Tuning a minibinder against a Rhodobacterales phage integrase family protein

The binder covers a surface made of the target's N-terminal stretch and a group of helices and loops further along the chain, where hydrophobic and aromatic side chains sit among arginines and acidic residues. The binder has 64 residues and three helices. All structures and shifts in binding described here are computed, and none is measured.

Target sequence, possibly one domain of the protein: MPDLTERGFVATKPWPDWMLEALANAPDDVRIAGELIRGTGQRPAASIKMLRSVFKGEWVSITDEKGDKTFDIYCPARLRMLVESLEKGPRHVLAKSENAPRSYDSVEKSFRAWRTTLVDLAKEHGDYARRYTLHALLRRLSGAAGRELQTCRRSSCSARIRSSAV

Starting binder: NYENVSEKDFLKAFEQSLKKAKKKGLSGKKARAFMKREMGFEETSDKEFQDIYDEEYKKYKKSQ

Folding the sequences together gives this model.
Amino acid sequence: MPDLTERGFVATKPWPDWMLEALANAPDDVRIAGELIRGTGQRPAASIKMLRSVFKGEWVSITDEKGDKTFDIYCPARLRMLVESLEKGPRHVLAKSENAPRSYDSVEKSFRAWRTTLVDLAKEHGDYARRYTLHALLRRLSGAAGRELQTCRRSSCSARIRSSAV
Amino acid sequence: NYENVSEKDFLKAFEQSLKKAKKKGLSGKKARAFMKREMGFEETSDKEFQDIYDEEYKKYKKSQ
Repeated sequence: MPDLTERGFVATKPWPDWMLEALANAPDDVRIAGELIRGTGQRPAASIKMLRSVFKGEWVSITDEKGDKTFDIYCPARLRMLVESLEKGPRHVLAKSENAPRSYDSVEKSFRAWRTTLVDLAKEHGDYARRYTLHALLRRLSGAAGRELQTCRRSSCSARIRSSAV
Repeated sequence: NYENVSEKDFLKAFEQSLKKAKKKGLSGKKARAFMKREMGFEETSDKEFQDIYDEEYKKYKKSQ
């Protein structure tokens, strides 16, 4: 029996296209969390806690992991339209209440429940959904069908105009 | 293109990593930490891997 743990054979990997496509039909909390991670390139916990106020049209204000610097990155149209579509009032994009975000743990629980519904779809692609985590979405902003949208800071974002594939 | 991994292959890899942990005399949290690295889930949170472990362990027990 070959050692199936070798060479990262079963390792978590960036989400495949079939799973990215499935995200559109996920429950709202899972879908919004996924689009935040996908569009901002931030870690899941940071993405889930984002304030609506950091979204400023074509730009998203990001505070680095140390919390000592803030910079703007380009906000993809897909994410901008999602945020603009959400009910006004709550301070956070993914709100628990008026002034509090959903916790990472509660969203991750919803994600696991949604992922369980993907058993048959994964089998159609010869795949297994449990290998794909929220962090795996972060590793590449899009799957094989999508070309990567590179996040770019406002001061250096000239590539946005030339990226017509998205 | 990605290598796709079936449920059967993933369960087999889980079994192999569990056997390796047992051979090393590991148990509990230490075994899970070893298996997390062995299976290539270093970037996954400990909580998220714990949930994967619990679900695969249930399947493993049923297959015995």

The starting design is the current lead until something beats it. The first variant puts tryptophan in place of binder Asp9, which rests on target Leu4, and leucine in place of Glu48, which lies against target Glu108 and Thr133 and hydrogen bonds to the Leu134 backbone. It underperforms in silico and has no reliable pose. Both changes trade a charge for hydrophobic bulk, but neither can be singled out.

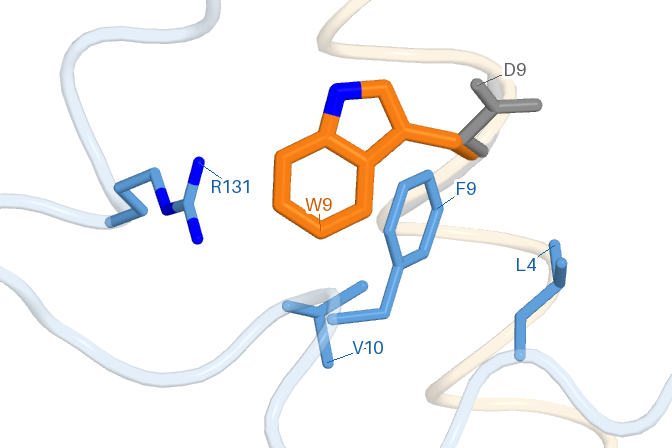
Tryptophan in place of Asp9, overlaid on the earlier pose near target Leu4 and Phe9, with the old side chain gray, the new one orange and target residues blue. In every panel, a dashed line is a polar contact in that particular model; the text counts only contacts that most of the models share.

Binder Val5, in the opening loop, touches target Phe9, Val10 and Arg131 and pairs its backbone with that of Tyr128. With isoleucine in its place, the variant is level with the lead in silico and is not kept. Isoleucine loses Val10 but retains the backbone pairing and adds a backbone hydrogen bond to Asp127, probably an even trade.

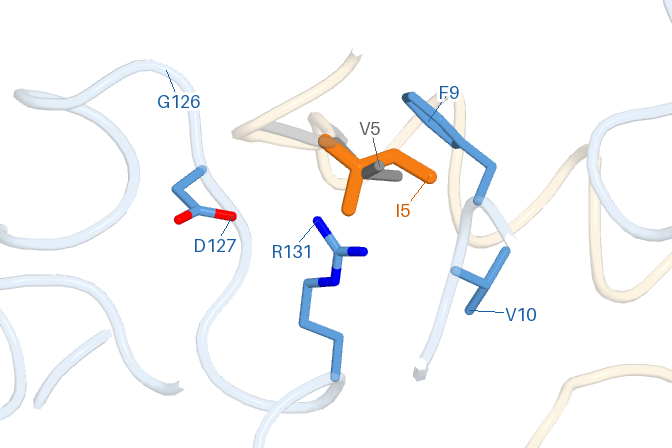
Isoleucine in place of Val5, near target Phe9, Val10 and Arg131.

Next come glutamine in place of binder Asp9, the neighbor of target Leu4, and asparagine in place of Glu38, which hydrogen bonds to target Thr5 near Asp3. This pair outperforms in silico and becomes the current lead. Gln9 lies against target Phe9, Asn38 still touches Thr5, and binder Lys47 gains a salt bridge to Asp105. Removing negative charge near Asp3 and the hydrophobic N-terminal residues may help, though the credit cannot be divided.

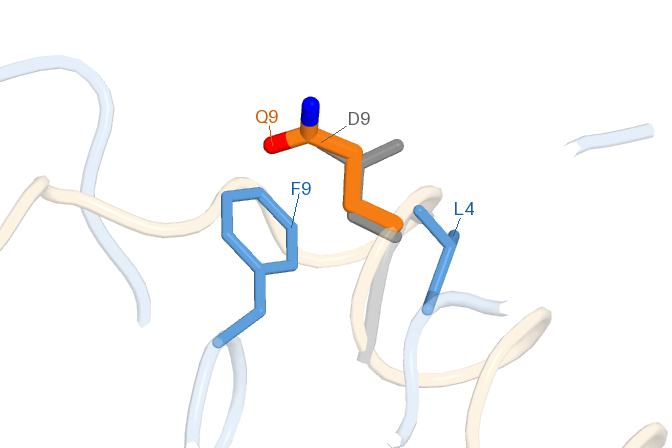
Glutamine in place of Asp9, near target Leu4 and Phe9.

Binder Phe10 nestles against target Val10, Tyr128 and Arg131, while Phe41 covers Ala11 and Thr12. A variant with methionine in place of Phe10 and isoleucine in place of Phe41 underperforms badly in silico. No dependable pose emerges, suggesting that at least one of the flat rings is needed.

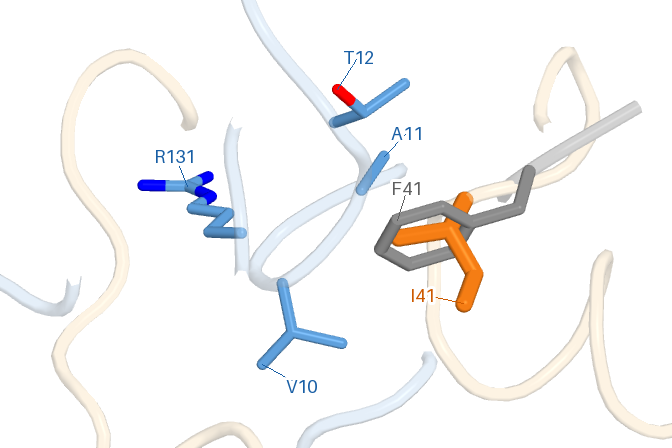
Isoleucine in place of Phe41, overlaid on the earlier pose near target Ala11 and Thr12.

Tyrosine in place of binder Phe10 adds just a hydroxyl to the ring that meets target Val10, Tyr128 and Arg131. The result underperforms in silico. Contact with Val10 disappears, perhaps because the polar tip makes the ring sit differently.

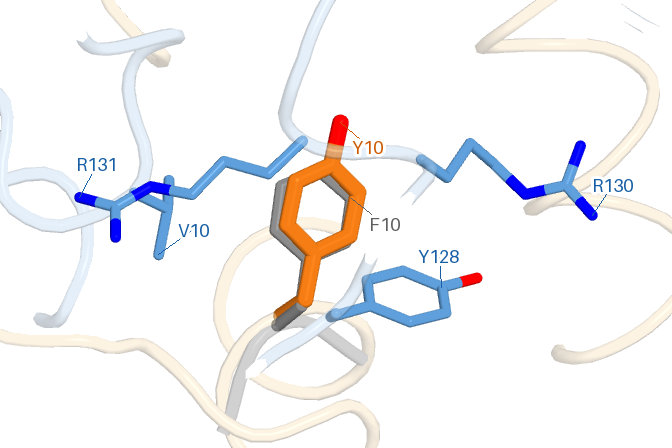
Tyrosine in place of Phe10, near target Val10, Tyr128 and Arg131.

Binder Glu3 hydrogen bonds through its backbone to target Arg131. Arginine in its place makes no real difference in silico, so the lead stands. The bond survives the charge reversal, as one would expect when the side chain plays no part in it.

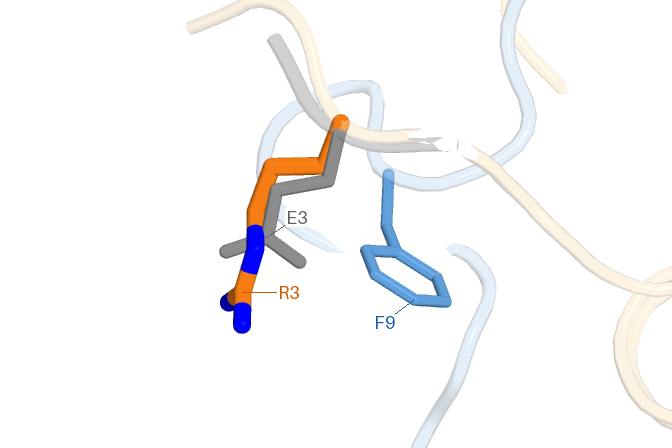
Arginine in place of Glu3, near target Phe9.

On the first helix, binder Ala13 fits against target Leu4 and Val10. The variant with glutamate in its place underperforms in silico. Glu13 forms a salt bridge with Arg131, but the pose shifts, Val10 slips out of its reach, and binder Asn4 loses His125 and Asp127. Accommodating the longer side chain seems to cost more than the bridge returns.

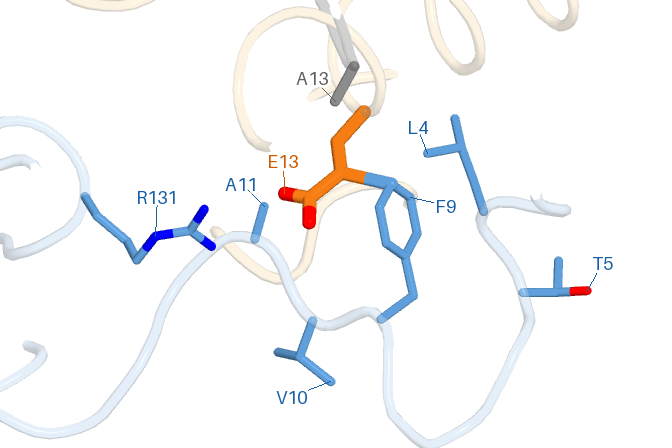
Glutamate in place of Ala13, near target Leu4, Val10 and Arg131.

Another variant has glutamine in place of binder Tyr2, which has no consistent partner on the target. In silico it ties with the lead and is set aside. Glutamine only grazes target Lys13, so little appears to be gained or lost.

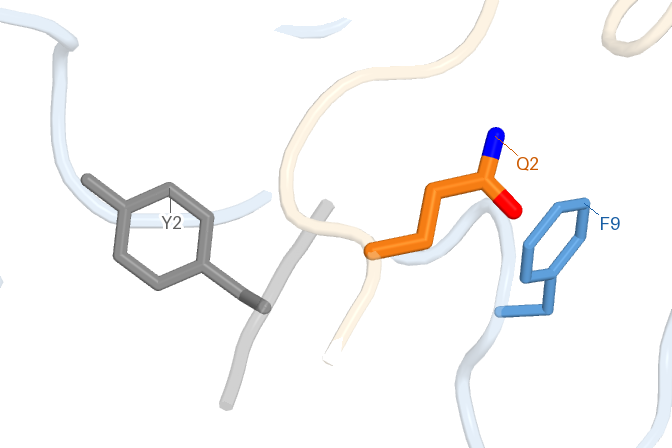
Glutamine in place of Tyr2, near target Phe9, with the old binder overlaid on the new pose.

Histidine in place of binder Lys47 alters the residue that forms a salt bridge with target Asp105. Performance in silico is about unchanged, and lysine stays. Histidine merely brushes Asp105 and Glu108, which suggests the bridge contributes little.

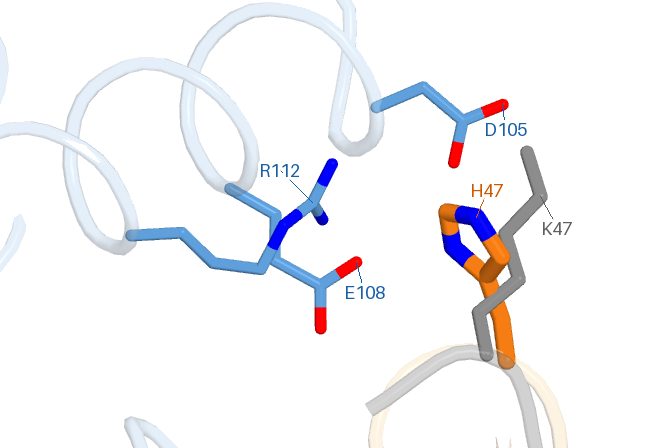
Histidine in place of Lys47, near target Asp105 and Glu108.

Back at binder Ala13, beside target Leu4 and Val10, a variant puts methionine in its place. It underperforms in silico, with no trustworthy pose. Since a charged and a hydrophobic replacement both fare worse, limited room is the likely explanation.

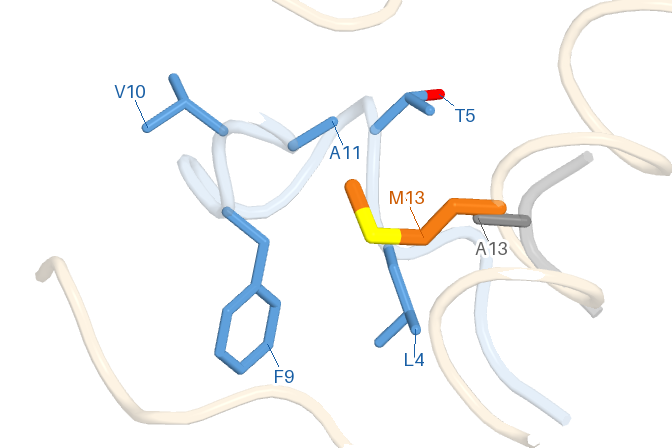
Methionine in place of Ala13, near target Leu4 and Val10.

Binder Asn4 hydrogen bonds to the backbone of target His125 and leans on Asp127. Glutamate in its place underperforms in silico. The hydrogen bond is gone and two negative charges now sit together, either of which could account for the drop.

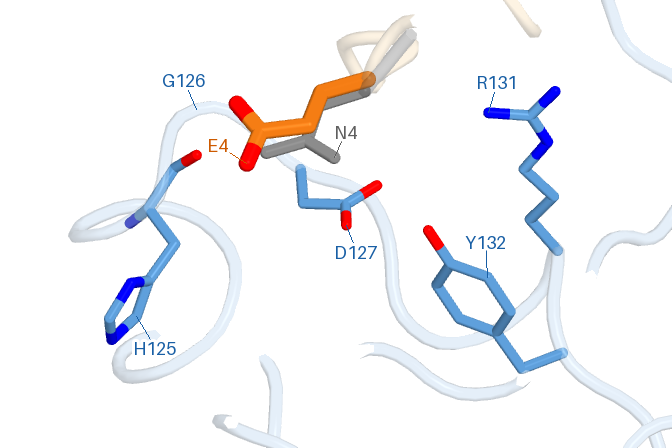
Glutamate in place of Asn4, near target His125 and Asp127.

In the loop before the third helix, serine goes in place of binder Thr44, which touches target Thr133. This variant outperforms in silico and takes over as the current lead. Ser44 keeps the contact and adds a hydrogen bond to Thr133, while binder Ser45 gains one to Glu108. Dropping a methyl group may let the loop settle more comfortably.

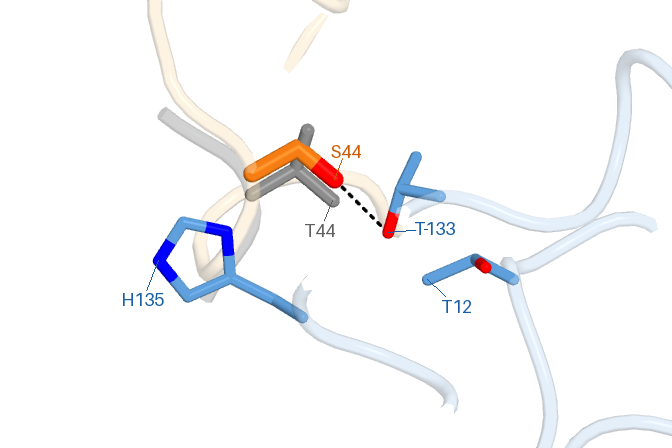
Serine in place of Thr44, near target Thr133.

Asparagine in place of that Ser44 then offers target Thr133 an amide instead of a hydroxyl. It underperforms the lead in silico. Asn44 hydrogen bonds to both Thr12 and Thr133, yet binder Phe41 loses Arg131 and Thr133. Small size apparently matters more here than extra hydrogen bonds.

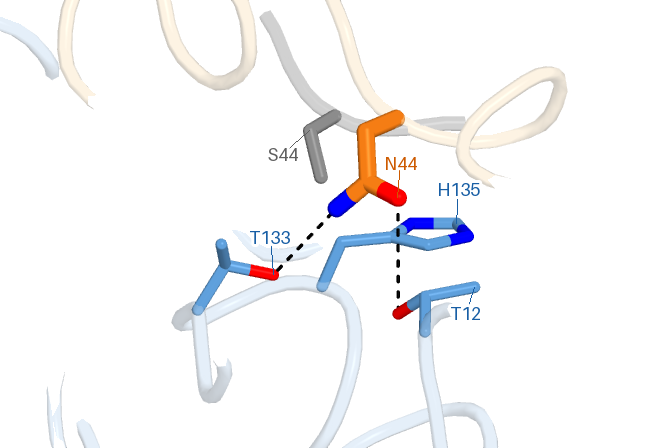
Asparagine in place of Ser44, near target Thr12 and Thr133.

Binder Glu48 lies against target Glu108 and Thr133 and hydrogen bonds to His135 and the Leu134 backbone. With aspartate in its place, the variant outperforms by a wide margin in silico and is now the current lead. Asp48 gives up those bonds, rests on Arg112 and forms a salt bridge with Arg115, which binder Asp51 relinquishes. The shorter acid may fit better among the arginines, but it remains near Glu108, and the contacts do not fully explain so large a gain.

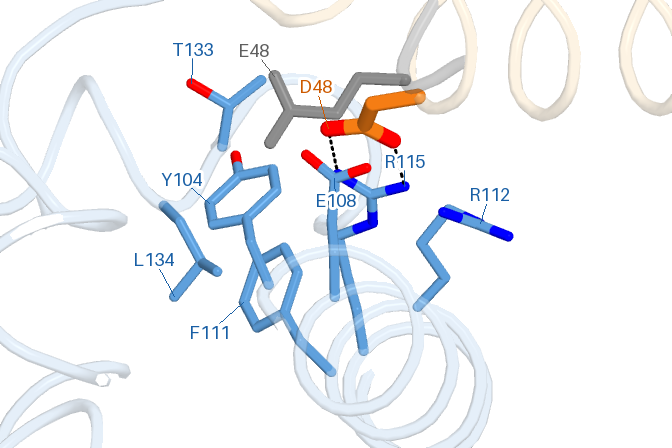
Aspartate in place of Glu48, near target Glu108, Arg112 and Arg115.

One variant combines glutamate in place of binder Asn4, which now bonds to target Lys13 as well as the His125 backbone, with tyrosine in place of Phe41, which spans Ala11, Thr12, Arg131 and Thr133. In silico it underperforms heavily. Glu4 loses both bonds, Tyr41 bonds to the Arg131 backbone but leaves Thr12, and the backbone link from binder Gly40 to Thr12 vanishes. Glu4 was already unfavorable alone in an earlier lead, so tyrosine's share is uncertain.

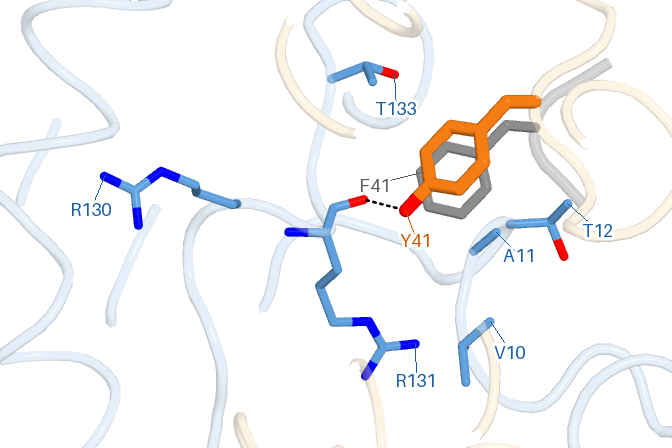
Tyrosine in place of Phe41, near target Thr12, Arg131 and Thr133.

Binder Glu43 only skims target His135 and Arg139. Putting arginine in its place gives a variant that underperforms in silico. The new side chain reaches His135 but also approaches the target's own Arg43, and the Gly40 backbone link is lost. Repulsion from this basic patch is a plausible cause.

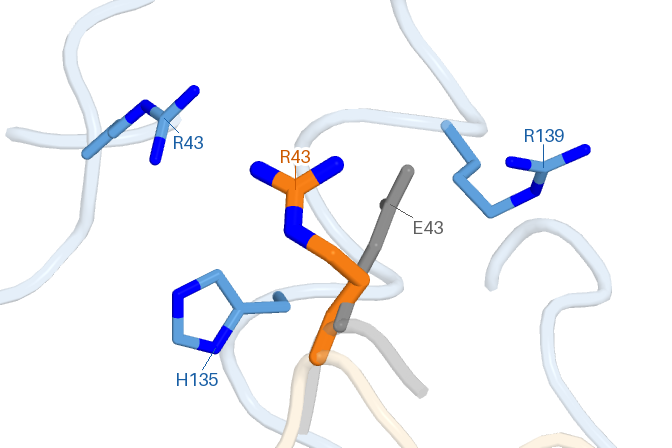
Arginine in place of Glu43, near target Arg43, His135 and Arg139.

Lysine in place of binder Phe10 replaces the ring lying on target Val10 and Tyr128. The variant underperforms sharply in silico and yields no credible pose. A flexible, charged chain is presumably a poor substitute on a hydrophobic patch flanked by arginines.

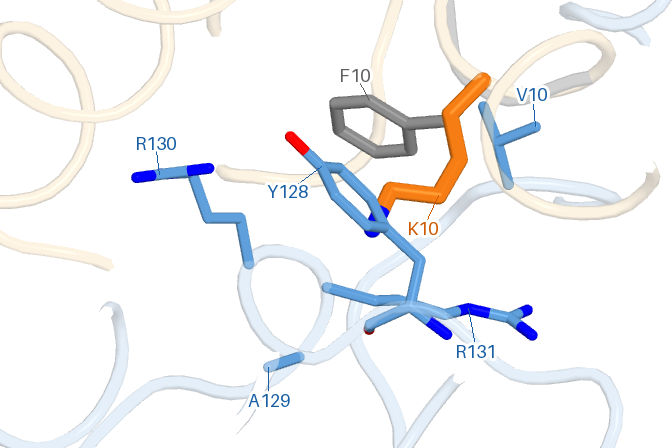
Lysine in place of Phe10, overlaid on the earlier pose near target Val10, Tyr128 and Arg131.

Binder Met39 also touches target Val10. Tryptophan in its place underperforms in silico. The indole still reaches Val10, but binder Val5, Asn38 and Gly40 lose their contacts with Val10, Thr5 and Thr12 respectively, which points to crowding.

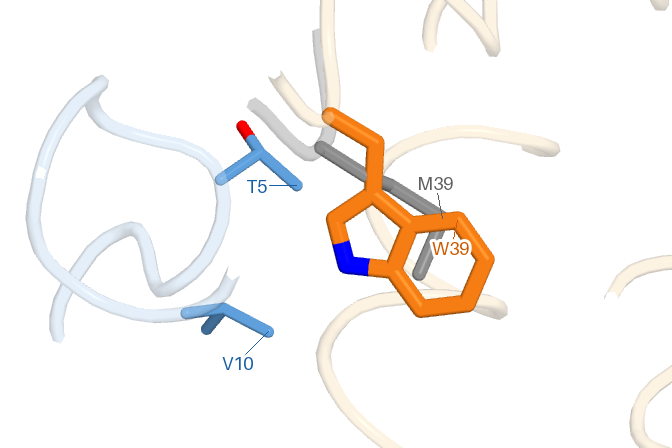
Tryptophan in place of Met39, near target Thr5 and Val10.

Alanine in place of binder Phe41 removes the ring spanning target Ala11, Thr12, Arg131 and Thr133. This underperforms by a large margin in silico. Alanine scarcely reaches Thr12, and binder Ser44 loses Thr133, so the ring probably both bridges the two target segments and steadies its own loop.

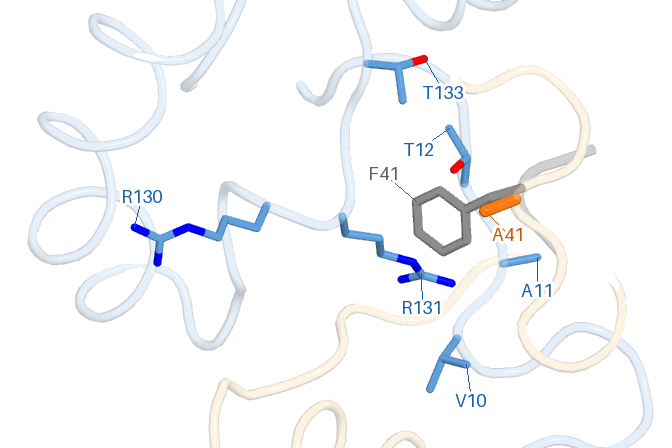
Alanine in place of Phe41, near target Ala11, Thr12, Arg131 and Thr133.

The best design overall carries Gln9, Asn38, Ser44 and Asp48. It far outperforms the start in silico, and its interface is predicted with confidence.

Final binder: NYENVSEKQFLKAFEQSLKKAKKKGLSGKKARAFMKRNMGFEESSDKDFQDIYDEEYKKYKKSQ

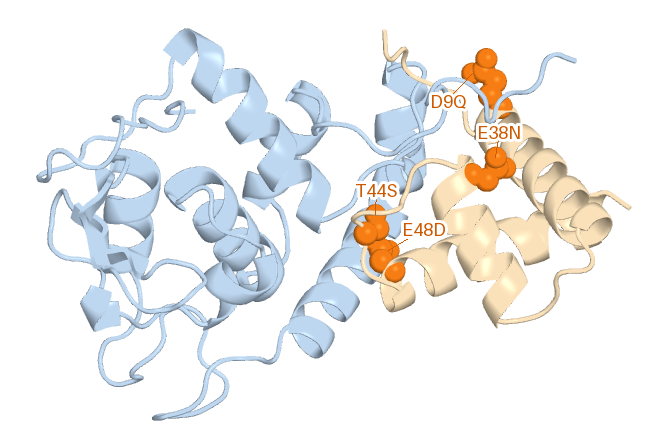
The final complex, with the target pale blue, the binder pale orange and side chains that differ from the start as orange spheres.

The predictions favor a binder with phenylalanine at position 10 against target Val10 and Tyr128, and another at 41 across Ala11, Thr12, Arg131 and Thr133. Around these they prefer a small alanine at 13, methionine over tryptophan at 39, and valine or isoleucine at 5. The favored polar residues are asparagine at 4 for the target's His125 backbone, serine at 44 beside Thr133, and aspartate at 48 facing Arg112 and Arg115. Neutral amides at 9 and 38 are supported only as a pair, while binder positions 2, 3 and 47 tolerate the changes tried. The things to avoid, by these predictions, are replacing either phenylalanine, adding bulk at 13, 39 or 44, placing an acid beside target Asp127, and putting a positive charge at 43.